# Side-chain recognition at the surface of an FeS cluster biogenesis domain

The target is an FeS cluster biogenesis domain-containing protein from *Anaerobacillus*, possibly one domain of it, and the binder is a 71-residue helical miniprotein.

Target sequence: MEILFTEAAHNYINEYLKCEGALLLFYDTDGCGCAVNGVPVLFITSQKDVEMLEQIKTNGIPIYMYKKHTVFFDDQLNIDYVNGRLKLFSKNQVFVHKMAFKKLENHE

Starting binder: SEEEKRKLVEEIKELLEELEELMKKNGVESDFEEIYRDLSDEVYHISGNSLKEYRDYRRIVRKLIKLIKNQ

Predicted starting complex, target first:
């Protein structure tokens, strides 16, 4: 699995990532109760070593996923910055046109 | 076609049985139960899915089986 950022997406994300952050691509099924209708969310995180996280091949920005979430996406994804929002897509489909991008809250 | 869809549904049911067995054998039910249940509902209990949607479910189930086997 591979995730590629366009130059526009790279520049936008780095304004928020600062010097030591990493990204988590999360497949959020909260509220709907159906795994096949999840919504991708891009989190900024400082944790890289959680046992269930996998580092995804990318063109520069460190990005992680839960292993079980990878099954819902295509093997190659693109992230672009379009119309003031991040877009997640592959050659075959658009997963989300306006992807949420926010800082991951710490555990309780 | 409806015949194509029916054959695909039966194939996915067989894969779901394999997936459930693998989850139990590998002790990973808690990690995958929600995904398994939702896929099972789409295949056993929900009608109106397109042929493309069933092909997507088959791909997801196959990826889950592979993921568990490679742990």
């Amino acid at each position: 699995m591979e995730i590629l950022f366009t130059e526009a997406a790279h520049n936008y994300i780095n304004e928020y990532l600062k010097c030591e952050g990493a990204l988590l691509l999360f497949y959020d099924t909260d509220g709907c109760g159906c795994a096949v209708n999840g919504v991708p969310v891009l989190f900024i995180t400082s944790q890289k070593d959680v046992e269930m996280l996998e580092q995804i091949k990318t063109n520069g920005i460190p990005i992680y996923m839960y292993k079980k979430h990878t099954v819902f996406f295509d093997d190659q994804l693109n992230i672009d910055y379009v119309n003031g929002r991040l877009k997640l897509f592959s050659k075959n489909q658009v997963f989300v046109h306006k992807m949420a991008f926010k800082k991951l809250e710490n555990h309780e | 076609s409806e015949e194509e869809k029916r054959k695909l549904v039966e194939e996915i049911k067989e894969l779901l049985e394999e997936l459930e067995e693998l989850m139990k054998k590998n002790g990973v039910e808690s990690d995958f139960e929600e995904i398994y249940r939702d896929l099972s509902d789409e295949v056993y209990h929900i009608s109106g899915n397109s042929l493309k949607e069933y092909r997507d479910y088959r791909r997801i189930v196959r990826k889950l089986i592979k993921l568990i086997k490679n742990q």

The binder lays its second and third helices against the target. From helix 2, Phe32, Ile35, Asp38 and Leu39 span the target's Cys34–Val36 loop and its helical Lys68 and Phe72, with Asp38 hydrogen bonding to the target's Ala35 backbone. From helix 3, Tyr57, Ile60, Leu64 and Leu67 meet target Val36, Phe72, Val71 and Lys67, respectively. Binder Lys63 lies along target Val71, hydrogen bonds to the Phe73 backbone and forms a salt bridge with Asp75.

All structures and all verdicts on binding here come from computation, not measurement. Each candidate is built on, and compared with, the current lead, the best design up to that point. Edits always refer to binder residues.

## 1. Lys63→Glu

Lys63→Glu is predicted to impair binding severely. The lysine's links to target Val71, Phe73 and Asp75 give way to a complex that cannot be placed reliably. Glutamate cannot donate the backbone hydrogen bond, and its charge probably repels Asp75.

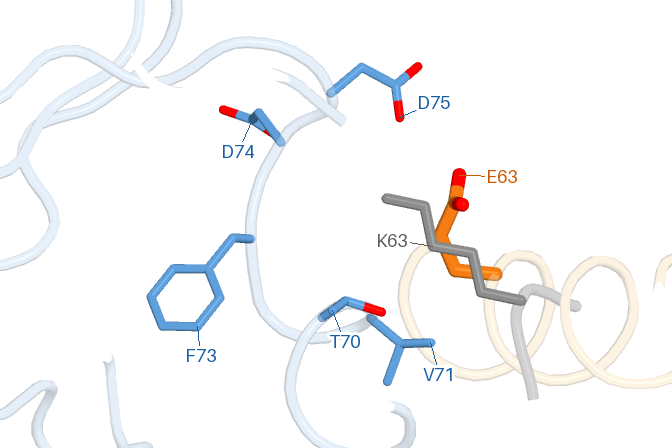
Lys63→Glu beside target Val71, Phe73 and Asp75, with the old side chain gray, the new one orange and target residues blue. Dashes in these pictures mark polar contacts in a single prediction; a bond that most other predictions lack is treated as absent in the text.

## 2. Tyr57→Leu

With Tyr57→Leu, the modelled interface holds roughly steady. Leucine only grazes target Val36, where tyrosine rested firmly. Binder Leu39 also loses Val36, and Lys63 its salt bridge, so the contacts do not explain the even result. The starting design remains the current lead.

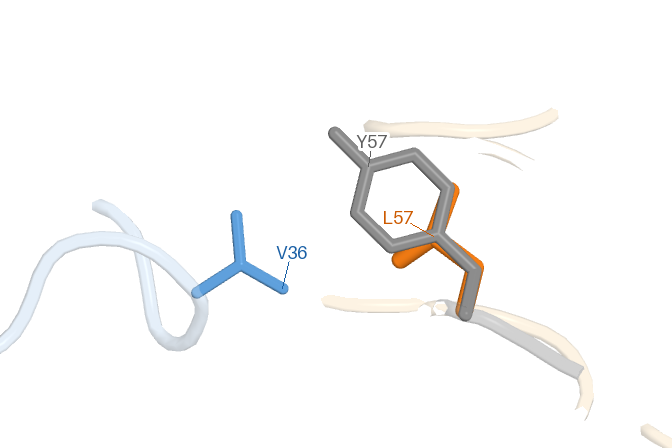
Tyr57→Leu beside target Val36.

## 3. Glu42→Ala

Glu42→Ala leaves predicted binding essentially unchanged and is not kept. Glutamate only brushes target Cys34 and Val36, and alanine still brushes Val36, so there seems little to lose.

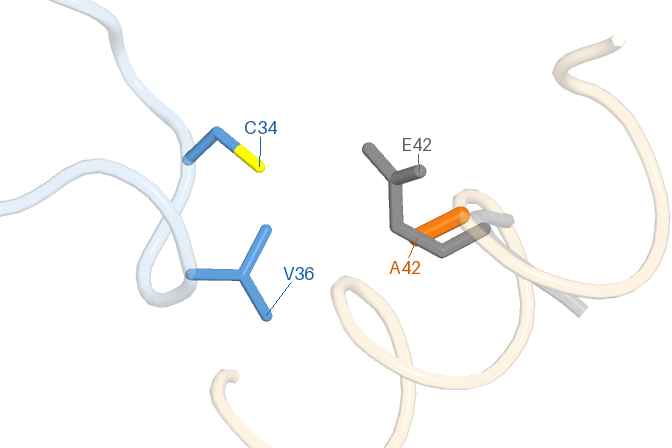
Glu42→Ala near target Cys34 and Val36.

## 4. Tyr57→Ile/Ile60→Met

The modelled interface deteriorates with Tyr57→Ile/Ile60→Met. The original residues cover target Val36 and Phe72, whereas the candidate has no dependable binding mode. Both replacements are hydrophobic, which suggests that shape matters, but neither can be blamed alone.

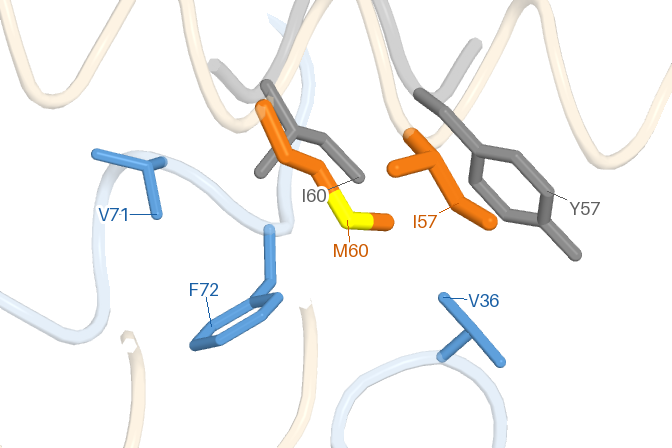
Tyr57→Ile/Ile60→Met with target Val36, Val71 and Phe72.

## 5. Glu42→Leu

Glu42→Leu makes no appreciable difference to predicted binding. Leucine turns glancing contacts with target Cys34 and Val36 into real packing, yet gains nothing overall, suggesting that this position is peripheral. Glutamate stays.

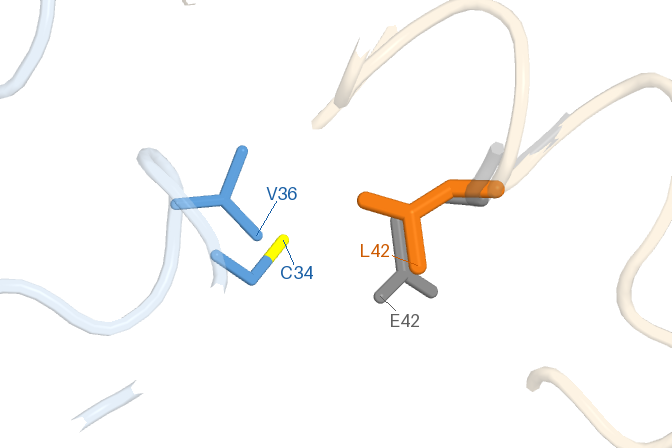
Glu42→Leu near target Cys34 and Val36.

## 6. Lys63→Leu/Leu64→Tyr

For Lys63→Leu/Leu64→Tyr, predicted binding is about level with the current lead. The binder, however, docks differently. Both positions leave target Val71: Leu63 settles against target Leu24, Phe26 and Leu104, while Tyr64 hydrogen bonds to the target's Asp49 backbone. The tie therefore does not show that the original site accepts these residues, and the pair is set aside.

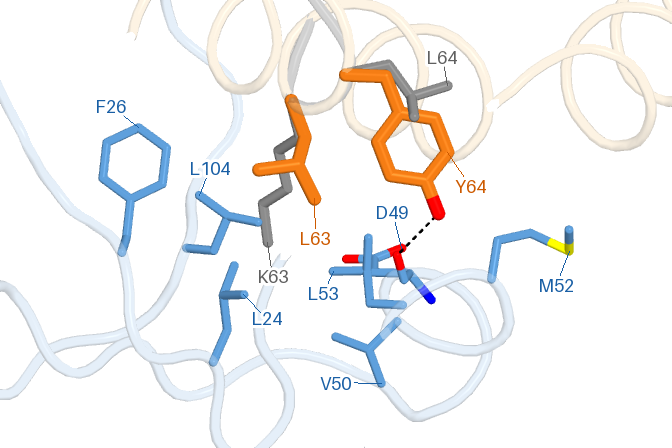
Lys63→Leu/Leu64→Tyr near target Leu24, Phe26, Asp49 and Leu104, with the old binder laid onto the new pose.

## 7. Leu64→Arg

Leu64→Arg causes a large deterioration in the modelled interface. Leucine sits against target Val71, but with arginine the binder's placement becomes uncertain. A long cation is probably a poor partner for a nonpolar spot near target Lys67 and Lys68.

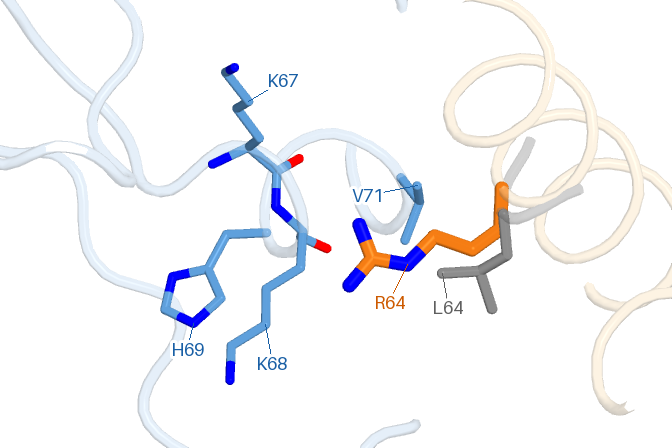
Leu64→Arg near target Lys67, Lys68 and Val71, with the variant laid onto the earlier design's pose.

## 8. Phe32→Leu

Phe32→Leu is predicted to improve binding and becomes the current lead. Like phenylalanine, leucine leans on target Lys68. The gains lie elsewhere: binder Asp31 now contacts Lys68 and forms a salt bridge with it, and binder Lys52 hydrogen bonds to target Gln93. The smaller side chain may let helix 2 settle more favorably.

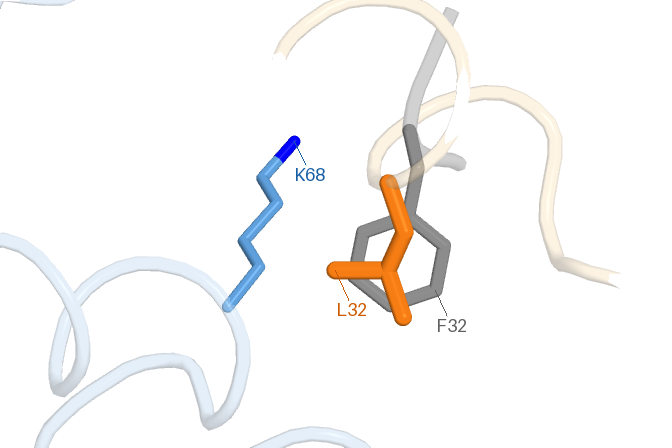
Phe32→Leu beside target Lys68.

## 9. Ile35→Leu/Glu42→Val/Tyr57→Pro

Together, Ile35→Leu/Glu42→Val/Tyr57→Pro impair predicted binding and are dropped. The pose shifts. Leu35 extends beyond target Phe72 to Lys68 and Val71, and Val42 meets target Val36, which Pro57 scarcely reaches.

Binder Glu29 gains a salt bridge to target Lys67, but the Asp31 salt bridge, the Lys52 hydrogen bond and binder Arg59's hydrogen bond to target Phe72 all disappear. Proline may disturb helix 3, though its effect is not isolated.

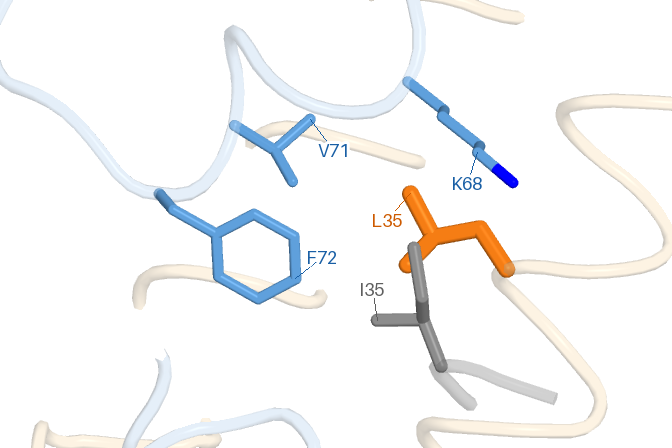
Ile35→Leu with target Lys68, Val71 and Phe72.

## 10. Lys63→Tyr

With Lys63→Tyr, the modelled interface deteriorates sharply. No credible docking replaces the lysine's contacts with target Val71, Phe73 and Asp75. Since a neutral ring fares badly too, repulsion is unlikely to be the whole story at this position: the site seems to favor a slender chain with a positive tip.

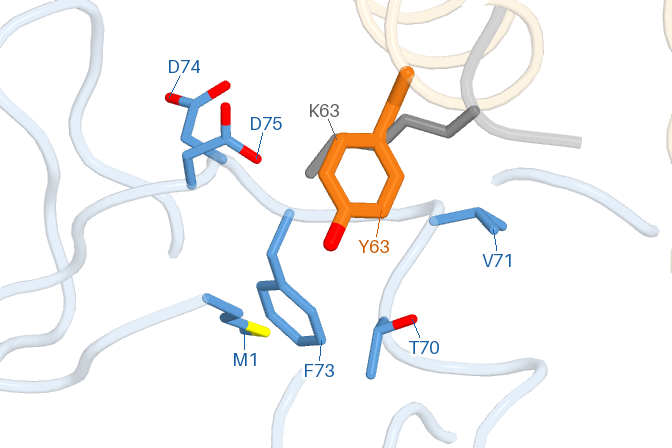
Lys63→Tyr beside target Val71, Phe73 and Asp75.

## 11. Arg59→Ala

Arg59→Ala is predicted to impair binding, so arginine stays. It hydrogen bonds to the target's Phe72 backbone and lies against Asp74, forming a salt bridge. Alanine makes no lasting contact, apparently being too short to cross the gap.

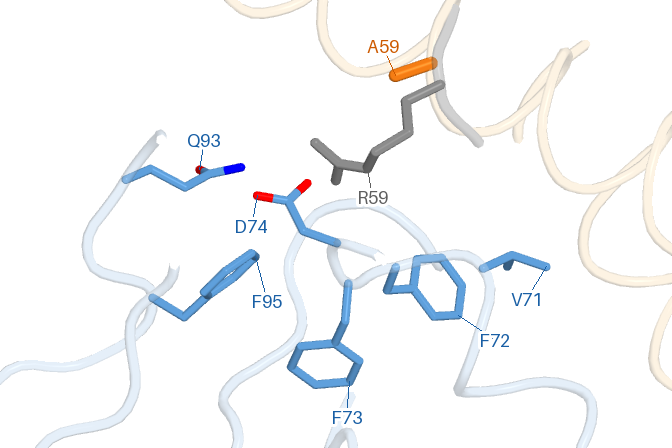
Arg59→Ala facing target Phe72, Phe73 and Asp74.

## 12. Glu42→Gln/Arg59→Met

The modelled interface improves with Glu42→Gln/Arg59→Met, and both edits enter the current lead. Gln42 only skims target Cys34 and Val36. Met59 trades arginine's hydrogen bond and salt bridge for packing across target Phe72, Phe73 and Asp74. A long, flexible nonpolar chain plausibly suits this partly aromatic surface, although the two edits' contributions cannot be separated.

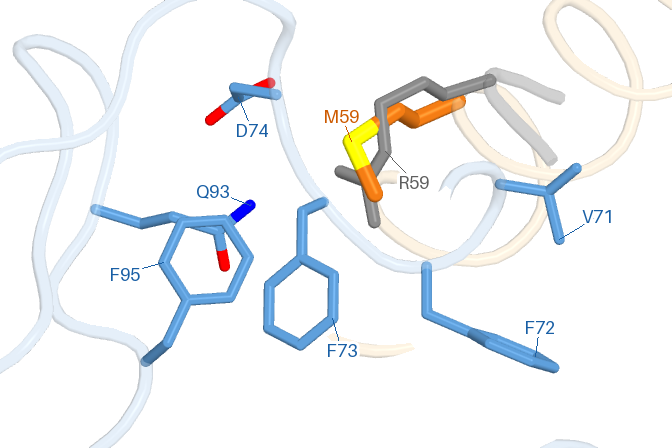
Arg59→Met facing target Phe72, Phe73 and Asp74.

## 13. Met59→Val

Met59→Val brings a steep fall in predicted binding and is discarded. Valine keeps none of methionine's hold on target Phe72, Phe73 and Asp74. Taken with alanine and arginine, this suggests that position 59 needs reach more than any particular charge.

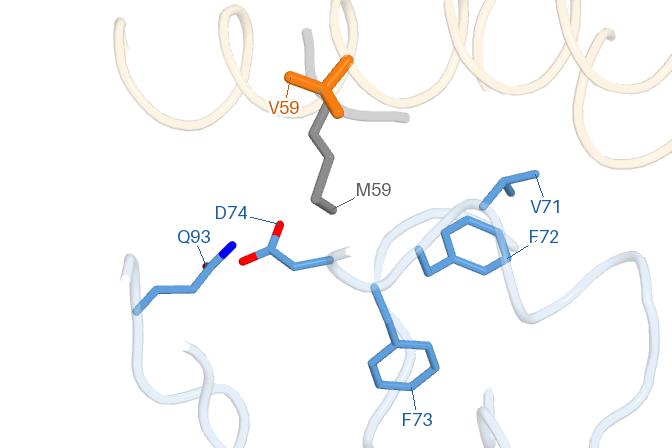
Met59→Val facing target Phe72, Phe73 and Asp74.

## 14. Asp56→Tyr

Asp56→Tyr is predicted to improve binding and is carried forward. Aspartate merely grazes target Gln93, whereas tyrosine rests against target Phe72 and Phe95 and hydrogen bonds to the Phe72 backbone. An aromatic ring with a polar tip appears well matched to this patch. Meanwhile, binder Ile60 exchanges target Val71 for Val36, and Leu32 leaves target Lys68.

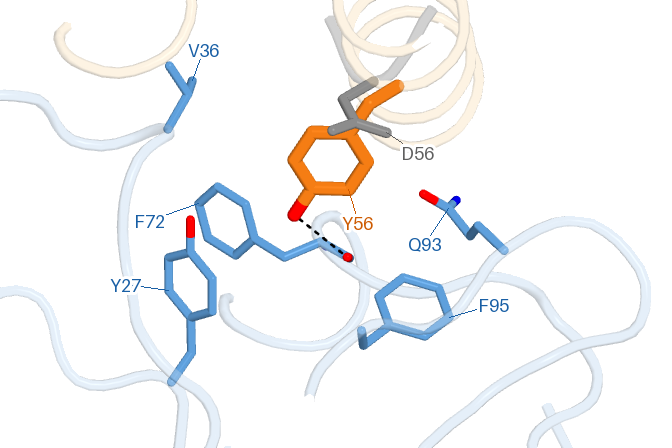
Asp56→Tyr among target Phe72, Gln93 and Phe95.

## 15. Lys52→Gln

Predicted binding is much the same after Lys52→Gln, which is not adopted. In the current lead, the lysine no longer holds target Gln93, and glutamine finds no persistent partner either.

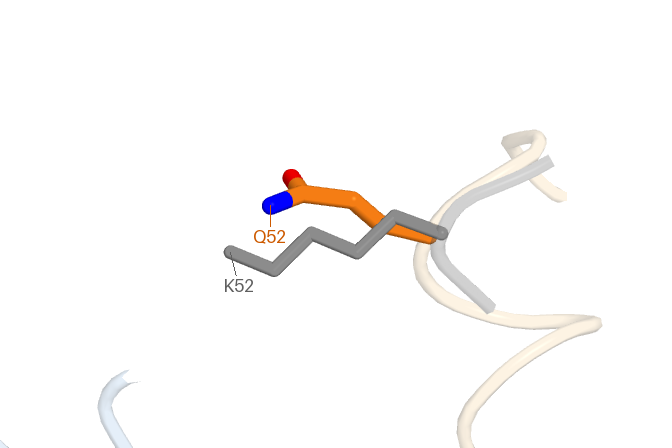
Lys52→Gln, with no target residue close enough to be drawn.

## 16. Glu20→Lys/Ser47→Pro/Tyr56→Asn

Under Glu20→Lys/Ser47→Pro/Tyr56→Asn, the modelled interface deteriorates, and the current lead stands. Position 20 in helix 1 and position 47 in a loop have no sustained target contact before or after. Asn56 gives up tyrosine's hydrogen bond and its packing with target Phe72 and Phe95, only brushing Gln93. Binder Lys63 gains contact with target Asp74. Losing the ring is the likeliest cause, though the other edits may contribute.

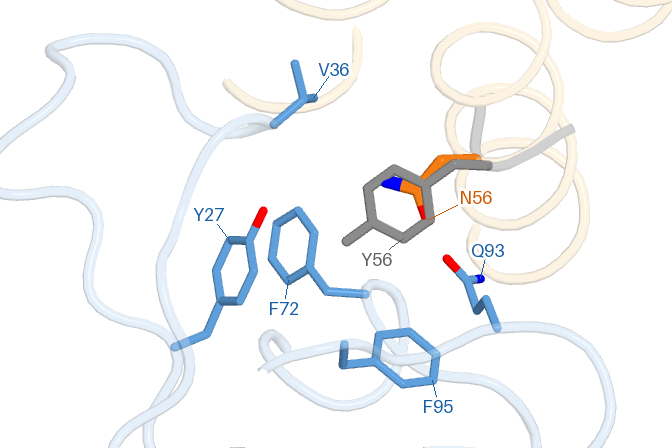
Tyr56→Asn among target Phe72, Gln93 and Phe95.

## 17. Glu21→Arg/Glu34→Lys/Ser47→Lys

Glu21→Arg/Glu34→Lys/Ser47→Lys is predicted to improve binding, and all three edits are kept. In helix 2, Glu34 only skims target Ala35, whereas lysine donates a hydrogen bond to the target's Gly33 backbone. Positions 21 and 47 do not engage the target in either form. The new bond or the more positive overall charge could help, but no single edit can be credited.

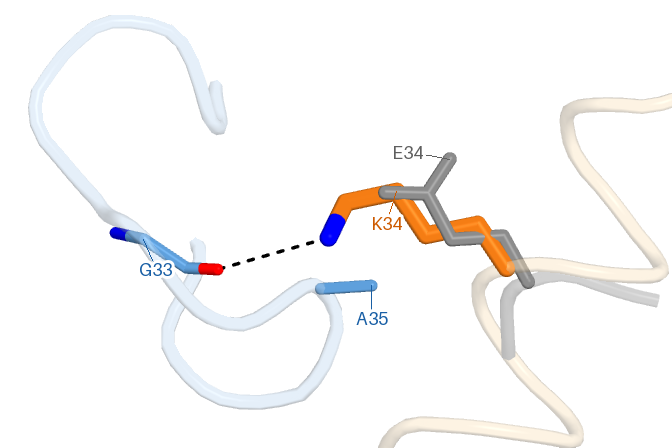
Glu34→Lys beside target Gly33 and Ala35.

## What this target wants from a binder

Candidate 17 is the best design overall, with a confidently modelled interface and predicted binding far better than at the start. It carries Glu21→Arg/Phe32→Leu/Glu34→Lys/Glu42→Gln/Ser47→Lys/Asp56→Tyr/Arg59→Met.

Final binder: SEEEKRKLVEEIKELLEELERLMKKNGVESDLEKIYRDLSDQVYHIKGNSLKEYRYYRMIVRKLIKLIKNQ

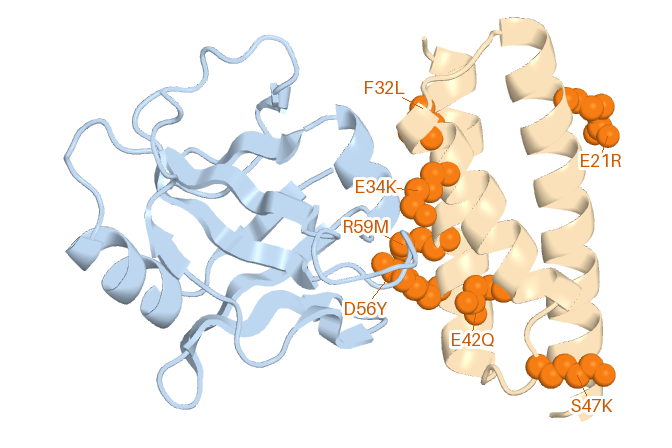
The final complex, with the target pale blue, the binder pale orange and side chains that differ from the start as orange spheres.

The predictions favor hydrophobic cover for target Val36, Val71 and Phe72, supplied by binder Ile35, Leu39, Tyr57, Ile60, Leu64 and Leu67. On helix 3 they also favor tyrosine at 56 against target Phe72 and Phe95, a long side chain such as methionine at 59, and lysine at 63 to join the target's Phe73 backbone and Asp75.

On helix 2, leucine is preferred to phenylalanine at 32. Polar anchors complete the modelled interface: binder Asp31 pairs with target Lys68, while binder Lys34 and Asp38 hydrogen bond to the backbone of target Gly33 and Ala35. Binder positions 42 and 52 appear tolerant.

The predictions argue against glutamate or tyrosine at 63, arginine at 64 and short side chains at 59. Less certainly, because these edits came in combinations, they also discourage giving up the ring at 56, placing proline at 57, or reshaping 57 and 60 together.